# Fitting a minibinder to a halobacterial universal stress protein

The site on this universal stress protein from Halobacteria posed a problem of mixed chemistry. Its largely helical surface set nonpolar side chains among polar and acidic ones, so a binder had to cover hydrocarbon while accommodating groups that prefer water.

Target sequence: MQRGLVVVDKTDAHRGLIREAAEHAVGADAELVLFTTMTREEFESNAETLETIGSVENVSYDSDTALDAAANDVREFAADLLPAGVDVDVVARATDDDERADAVLDLASERDCDHVFVLGRRRSPTGKALFGDIAQRIALNFDGYVTLATS

Starting binder, 69 residues: NEEDEKYERLKARIIKVAEEIKEAQKNGDPEKARELYRELSELLDEFKNISDGSQFLEALEILRDILEQ

Computed backbone of the complex, before any changes:
């Protein structure tokens, strides 16, 4: 692993996922990219509010201001899980849930990531393996290693 | 502590200025509303520098709810 991408939401399970990815990065002397998303509706609502406040004075807020705040939120969420000396970048993008897997694949390609860390769903009551839609699409379409956490 | 007190004071001021904007608009006073928007922009820039990401996004949601009433 040279650069791993971690799909992050603010849950206890995702803290475990980040910890696992950090252990891999230490062992491989690798970099990490933490990735989170904001829905298009949430992004547009935040961007409209900032535009309203700025436009009265001809002050323009950066269109990425809301995404930067989301990225900082994830950085703080992960801060106690990331060892010193691991290079970490945090990225937030506006995407809906049904496009999130494509957004992960796009970012992994753009950043030359060779490993993706993502939560899968729990096994079904019948004991058959059950992946979530995002984990399944990533596993089928990513050219590299995928780590699925299924807790 | 002193940073928590600054955060709460600035957040409260931001909310109050937003409410005063709505009052100025209701009273048909566009010059007052414009002055208050300038103050709000300055306060929000300061708030961005002292808040974390979730605090800033929460403030945007509150401001949207007030200003779009």
């Amino acid at each position: 692993m040279q650069r791993g991408l971690v799909v992050v939401d603010k849950t206890d399970a995702h803290r475990g996922l980040i910890r696992e990815a950090a252990e891999h990065a230490v062992g491989a002397d690798a970099e990490l990219v933490l990735f989170t998303t904001m829905t298009r509706e949430e992004f547009e609502s935040n961007a409209e509010t900032l535009e309203t406040i700025g436009s009265v004075e001809n002050v323009s807020y950066d269109s990425d201001t809301a995404l930067d705040a989301a990225a900082n939120d994830v950085r703080e969420f992960a801060a106690d899980l990331l060892p010193a000396g691991v290079d970490v970048d945090v990225v937030a993008r506006a995407t809906d849930d049904d496009e999130r897997a494509d957004a992960v694949l796009d970012l992994a390609s753009e950043r030359d990531c060779d490993h993706v860390f993502v939560l899968g769903r729990r096994r079904s009551p019948t004991g058959k393996a059950l992946f979530g839609d995002i984990a399944q699409r990533i596993a089928l379409n990513f050219d590299g290693y995928v780590t699925l956490a299924t807790s | 502590n002193e940073e928590d007190e600054k955060y709460e004071r600035l957040k409260a001021r931001i909310i109050k200025v937003a409410e005063e904007i709505k009052e100025a608009q209701k009273n048909g006073d566009p010059e007052k509303a414009r002055e208050l928007y300038r103050e709000l922009s300055e306060l929000l820039d300061e708030f961005k520098n002292i808040s974390d990401g979730s605090q800033f996004l929460e403030a945007l949601e509150i401001l949207r709810d007030i200003l779009e009433q």

Nothing was tested at the bench; all structures and effects on binding were computed. Each variant was made from, and compared with, the best design so far, called the reference. All replacements were in the binder.

## 1. D45A, K48F and S54A

The original residues only grazed the target: Asp45 at Tyr61, Lys48 at Thr65, and Ser54 at Lys10 and Asp73. With these replacements, the binder was predicted to bind more readily, and the variant became the reference.

Binder Phe48 packed against target Thr65 and Ala69, and binder Phe56 also reached Ala69. Binder Ala45 made a backbone hydrogen bond with target Tyr61. Greater nonpolar burial probably helped, although no replacement was tested alone.

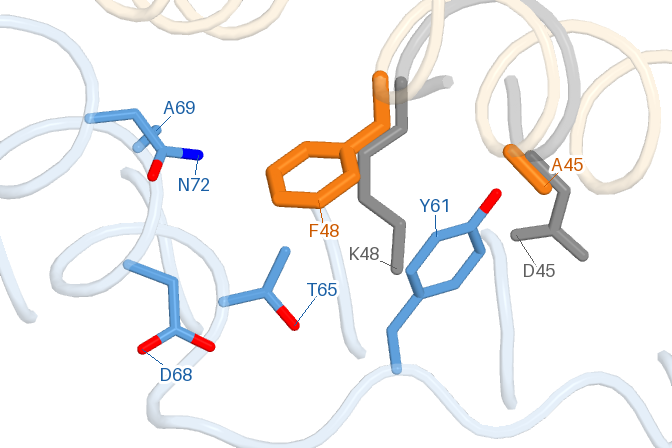
K48F and D45A near target Tyr61, Thr65 and Ala69, with old side chains gray, new ones orange and target residues blue. Throughout, dashed lines are the polar contacts of just the one model drawn; the text follows the consensus of the predictions, so the two can differ.

## 2. R34K and R38K

Neither arginine held a steady contact in the reference, although Arg38 had paired with target Glu57 in the starting model. The computed verdict was essentially unchanged binding, and the reference stayed.

Lys34 lay against target Val56, while Lys38 found no lasting partner. Conserving charge at loosely engaged positions apparently changed little.

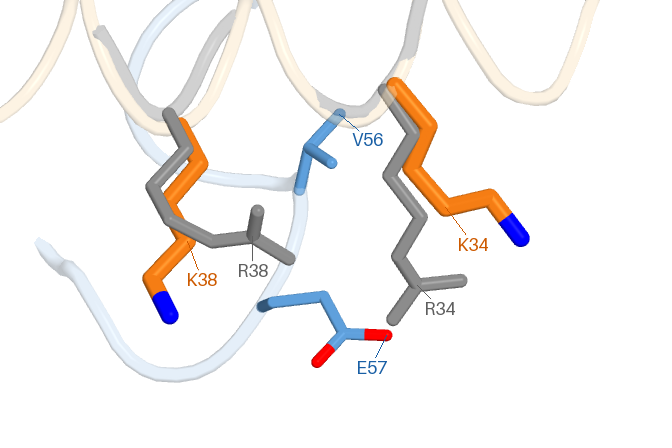
R38K and R34K beside target Val56 and Glu57.

## 3. Q25E and S41A

Gln25 lay outside the interface; Ser41 rested on target Ile53 and Val59, with a backbone hydrogen bond to Tyr61. In the presence of these replacements, modelled binding appeared enhanced, and both were carried forward.

Ala41 kept the same contacts, and Glu25 made none. Removing a hydroxyl from nonpolar surroundings may have made burial easier, though a contribution from Glu25 could not be excluded.

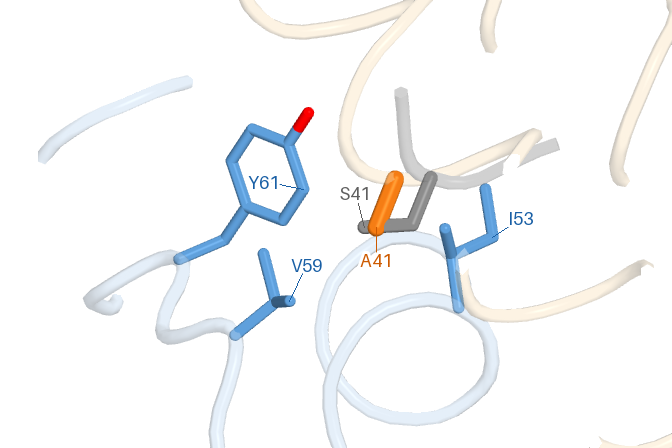
S41A among target Ile53, Val59 and Tyr61.

## 4. R34Y and L63M

Arg34 brushed target Val56, and Leu63 sat against target Ile53. These replacements sent predicted binding far below the reference and were discarded.

Tyr34 engaged Val56 more fully and Met63 still met Ile53, so the contacts did not explain the loss.

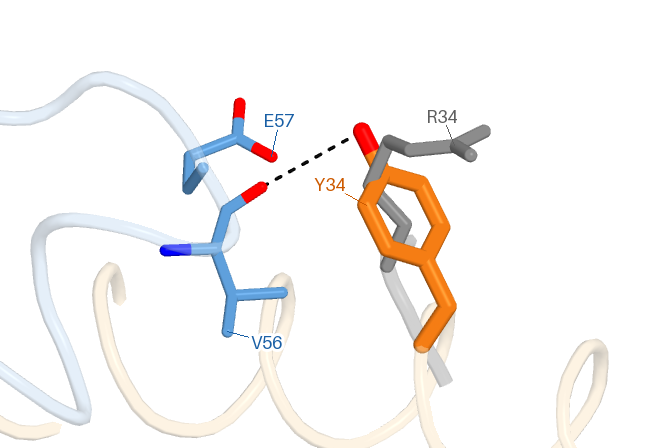
R34Y beside target Val56 and Glu57.

## 5. R38D, A41L and L60I

Arg38 touched target Glu57; Ala41 met target Ile53, Val59 and Tyr61; and Leu60 covered target Asn46 and Leu50. So altered, the binder was expected to bind far less readily, and the reference stood.

The model could not place this variant reliably. Possible causes included repulsion between binder Asp38 and target Glu57, crowding by the larger Leu41, and the different shape of Ile60.

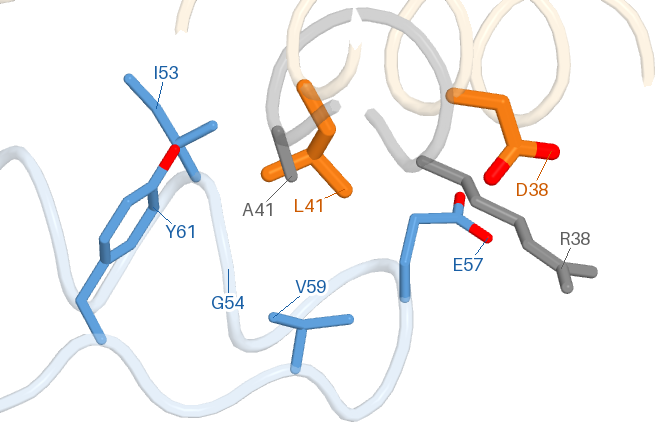
A41L and R38D with target Ile53, Glu57, Val59 and Tyr61.

## 6. Y37W and L60V

Tyr37 spanned target Thr52, Ile53 and Val56, while Leu60 met target Asn46 and Leu50. The model's verdict was reduced binding, and neither replacement was kept.

Trp37 lacked the contact with target Val56, while Val60 added target Thr49. Elsewhere, binder Ala45 reached target Val59 and binder Arg64 hydrogen-bonded to target Ser45. These additions perhaps failed to offset a poorer fit of the larger ring or the shorter valine.

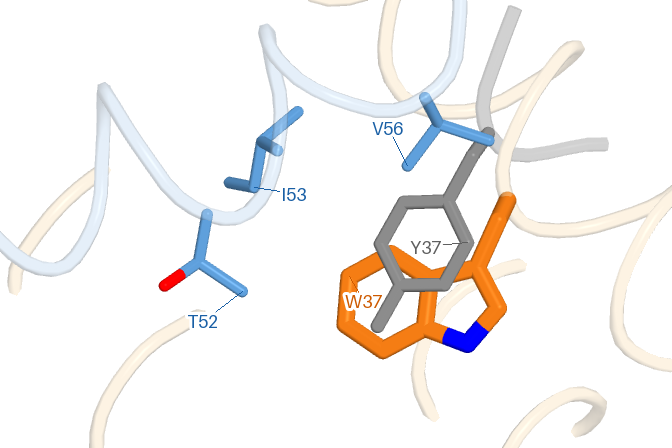
Y37W against target Thr52, Ile53 and Val56.

## 7. F48M, L57S and R64Y

Phe48 covered target Thr65 and Ala69; Leu57 nestled among target Met38, Ala66, Ala69 and Ala70; and Arg64 lay along target Thr49. With all three replaced, computed binding appeared greatly diminished, and the variant was dropped.

No dependable arrangement of the complex emerged. A small, polar serine would plausibly leave the hydrophobic patch uncovered, but the other replacements could also have contributed.

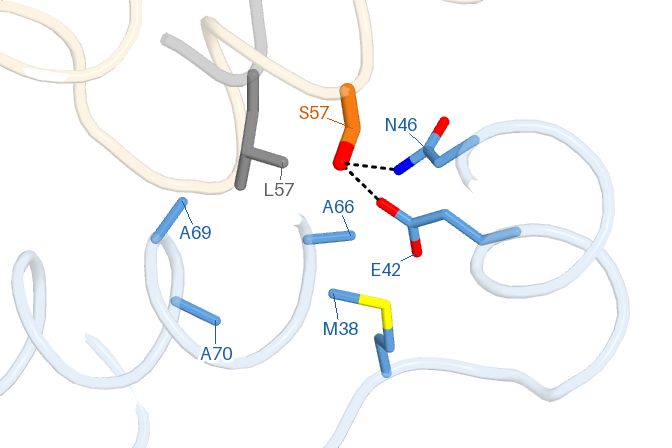
L57S with target Met38, Ala66, Ala69 and Ala70.

## 8. L60I and E68N

Leu60 contacted target Asn46 and Leu50, and Glu68 sat near the similarly charged target Glu48. Predicted binding was down against the reference, which was retained.

Asn68 removed that charge pairing, but another appeared between binder Glu42 and target Glu57. Ile60 added target Thr49, as valine had. Both isoleucine and valine branch close to the backbone and favor helices less than leucine, suggesting a shared cause, though neither was tested alone.

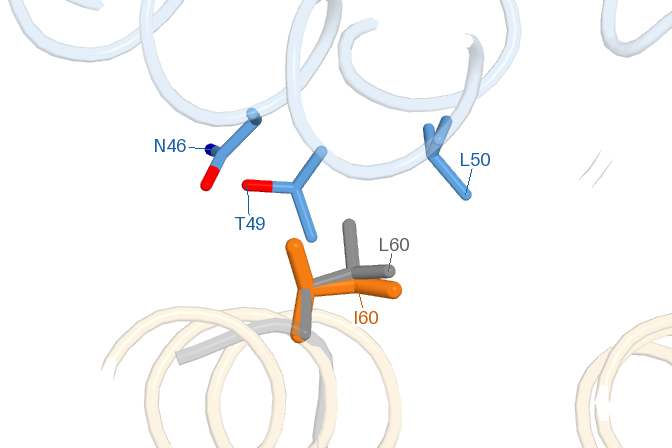
L60I beside target Asn46, Thr49 and Leu50.

## 9. K22V and R34K

Lys22 had no steady partner, and Arg34 skimmed target Val56. Carrying these replacements, the binder was predicted to bind much as before, so neither was adopted.

Val22 remained off the interface and Lys34 only skimmed Val56, consistent with peripheral roles.

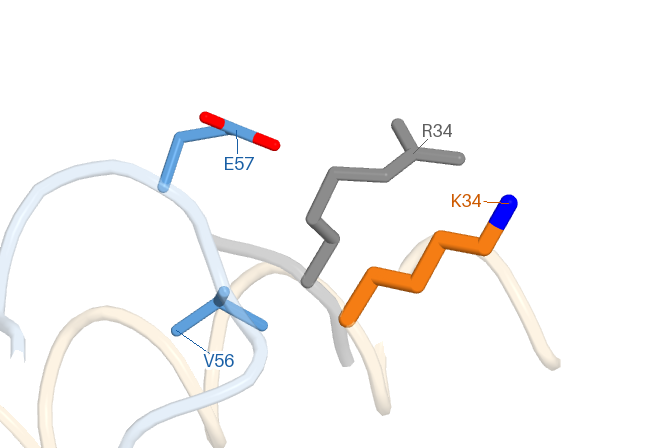
R34K near target Val56 and Glu57.

## 10. A54L and L57I

Ala54 scarcely reached target Asp73, whereas Leu57 engaged target Met38, Ala66, Ala69 and Ala70. The computed verdict was sharply reduced binding, and the reference stayed.

Leu54 merely grazed target Lys10 and Asp73, and Ile57 retained only target Ala69. Binder Glu61 also came near target Glu42, a like charge. Since leucine and isoleucine are isomers, the lost packing suggested that shape mattered beyond hydrophobicity.

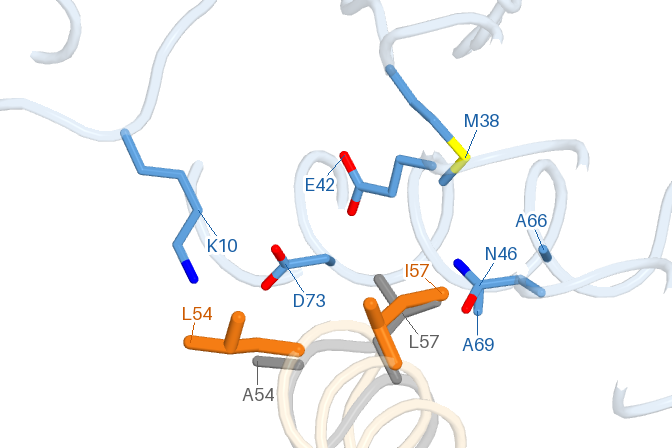
L57I and A54L with target Lys10, Met38, Ala66, Ala69 and Asp73.

## 11. F56E, L60I and E68R

Phe56 touched target Leu50, Thr65 and Ala69; Leu60 met target Asn46 and Leu50; and Glu68 neighbored target Glu48. In the presence of these replacements, modelled binding appeared severely diminished, and none was kept.

The binder's placement became uncertain. Burying a carboxylate in place of an aromatic ring was probably costly and, together with Ile60, may have outweighed any attraction offered by Arg68.

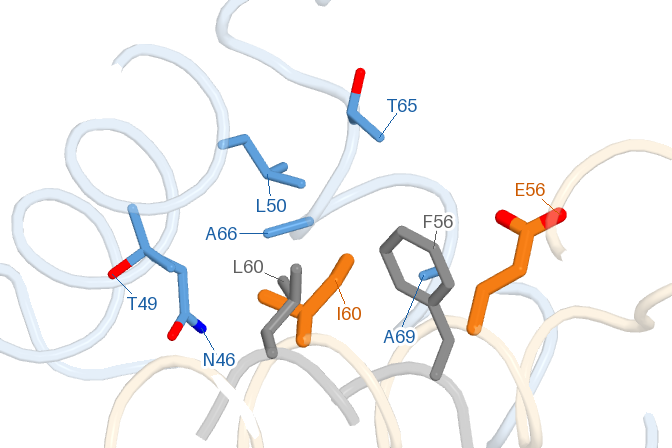
L60I and F56E with target Asn46, Leu50, Thr65 and Ala69.

## 12. R34H and L57I

Arg34 lightly touched target Val56, and Leu57 occupied the target patch of Met38, Ala66, Ala69 and Ala70. Predicted binding fell far below the reference, and the variant was set aside.

His34 packed against target Val56, but binder Tyr37 lost target Ile53, and Ile57 again kept only target Ala69. The same loss alongside a different companion replacement strengthened the case against isoleucine here.

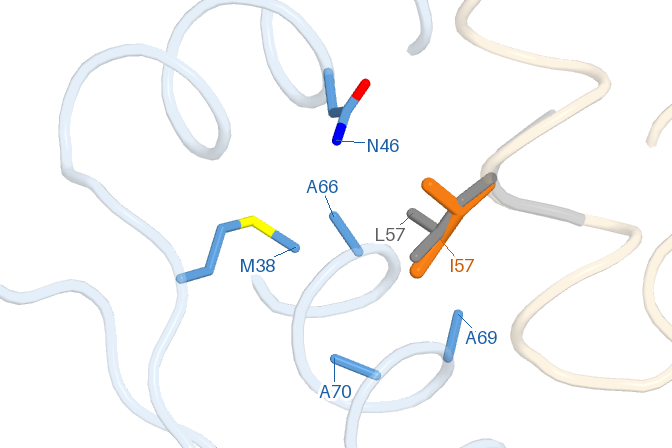
L57I among target Met38, Ala66, Ala69 and Ala70.

## 13. K6Y and D52S

Lys6 made no steady contact, while the loop residue Asp52 just reached target Glu76. With these replacements, the binder was expected to bind more readily, and it became the reference.

Tyr6 stayed off the interface, and Ser52 still only brushed Glu76. Removing a negative charge near that glutamate plausibly eased repulsion, although the two replacements were not separated.

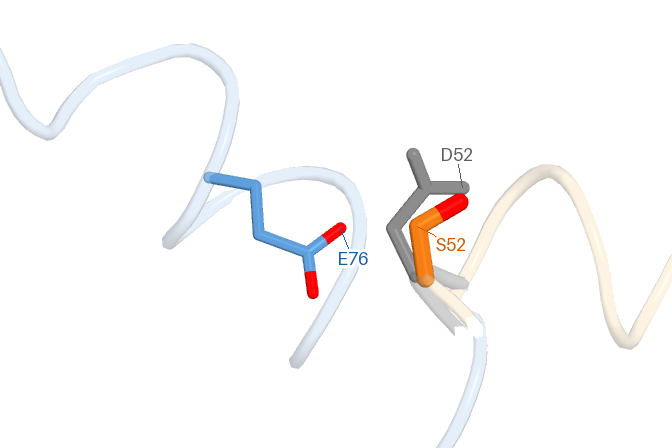
D52S beside target Glu76.

## 14. F47Y and R64H

Phe47 had no lasting target contact; Arg64 hydrogen-bonded to target Ser45 and lay along Thr49. The model's verdict was greatly reduced binding, and the reference stood.

Tyr47 remained unengaged. His64 exchanged the arginine's contacts for a hydrogen bond to target Thr49, and binder Leu57 lost target Ala66. Histidine may have lacked the necessary reach, or Tyr47 may have disturbed the binder's own packing.

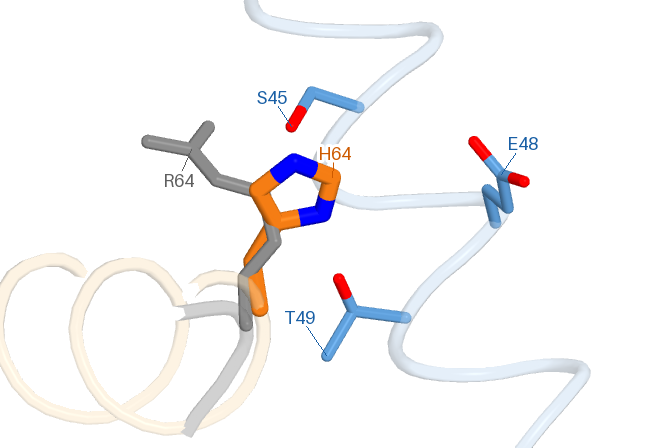
R64H near target Ser45, Glu48 and Thr49.

## 15. S52R and R64Y

Ser52 grazed target Glu76, and Arg64 engaged target Ser45 and Thr49. With both replaced, computed binding appeared much diminished, and neither replacement was retained.

Arg52 formed no salt bridge, and Tyr64 leaned on target Ser45 without hydrogen bonding. Despite some new contacts elsewhere, binder Gly53 lost its backbone hydrogen bond to target Glu76, and binder Leu63 left target Ile53. Every variant lacking Arg64 had fared poorly, suggesting that its length and charge suited this acidic surface.

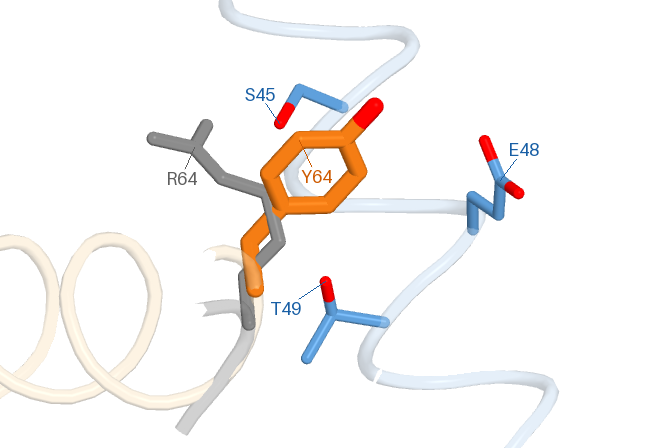
R64Y near target Ser45, Glu48 and Thr49.

## 16. R34K and S51A

Arg34 made glancing contact with target Val56, and Ser51 had no steady partner. Predicted binding was about level with the reference, which remained in place.

Ala51 stayed unengaged, while Lys34 formed a salt bridge with target Glu57. Exposed ion pairs often yield little because water competes for both charges, which may have applied here.

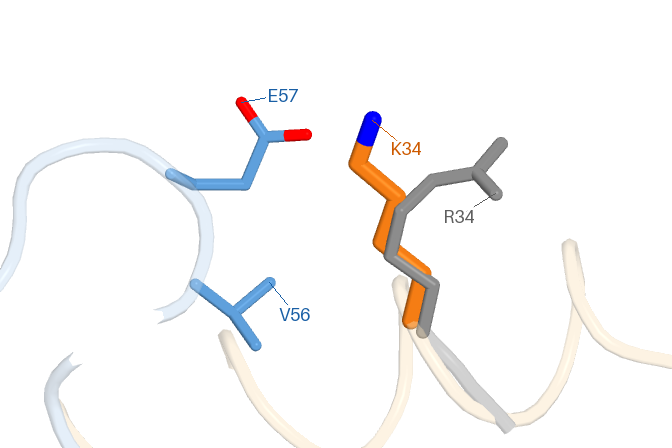
R34K with target Val56 and Glu57.

## 17. A33T, R34K and D65E

Of the original residues, only Arg34 reached the target, brushing Val56. The altered binder was predicted to bind about as before, and the reference was kept.

Lys34 rested on target Val56 and paired with Glu57, while binder Thr33 and Glu65 made no steady contacts. Again, the salt bridge seemed to add little.

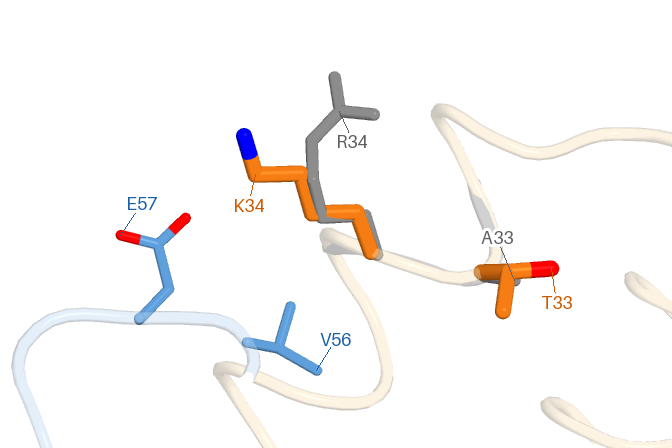
R34K and A33T near target Val56 and Glu57.

## The resulting design

Variant 13 was the best overall. It carried K6Y, Q25E, S41A, D45A, K48F, D52S and S54A, and was predicted to bind far better than the starting design, with a confidently modelled interface.

Final sequence: NEEDEYYERLKARIIKVAEEIKEAEKNGDPEKARELYRELAELLAEFFNISSGAQFLEALEILRDILEQ

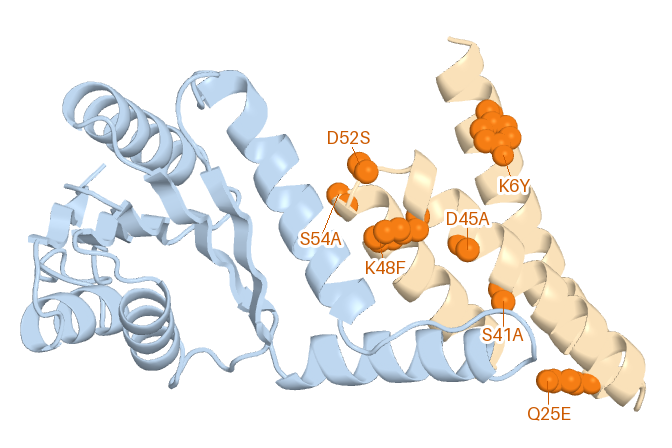
The final complex, with the target pale blue, the binder pale orange and side chains that differ from the start as orange spheres.

The predictions favored a largely nonpolar face on the binder's second and third helices. Binder Tyr37, Leu40, Ala41, Leu44, Leu63 and Leu67 surrounded target Ile53, while the aromatic Phe48 and Phe56 covered target Thr65 and Ala69. Small alanines at binder positions 41 and 45 accompanied backbone hydrogen bonds to target Tyr61. Leucine was preferred at 57, over the target's alanine patch, and at 60, against target Asn46 and Leu50. Among polar residues, the favored design had a long arginine at 64 reaching target Ser45, and a neutral serine at 52 beside the Gly53 backbone bond to target Glu76.

Because replacements came in groups, the cautions remained inferences. The predictions argued against isoleucine at binder position 57, isoleucine or valine at 60, polar residues at 56 or 57, extra bulk at 37 or 41, and rings in place of Arg64. Overall, they favored closely matched side-chain shape over added contacts at the rim.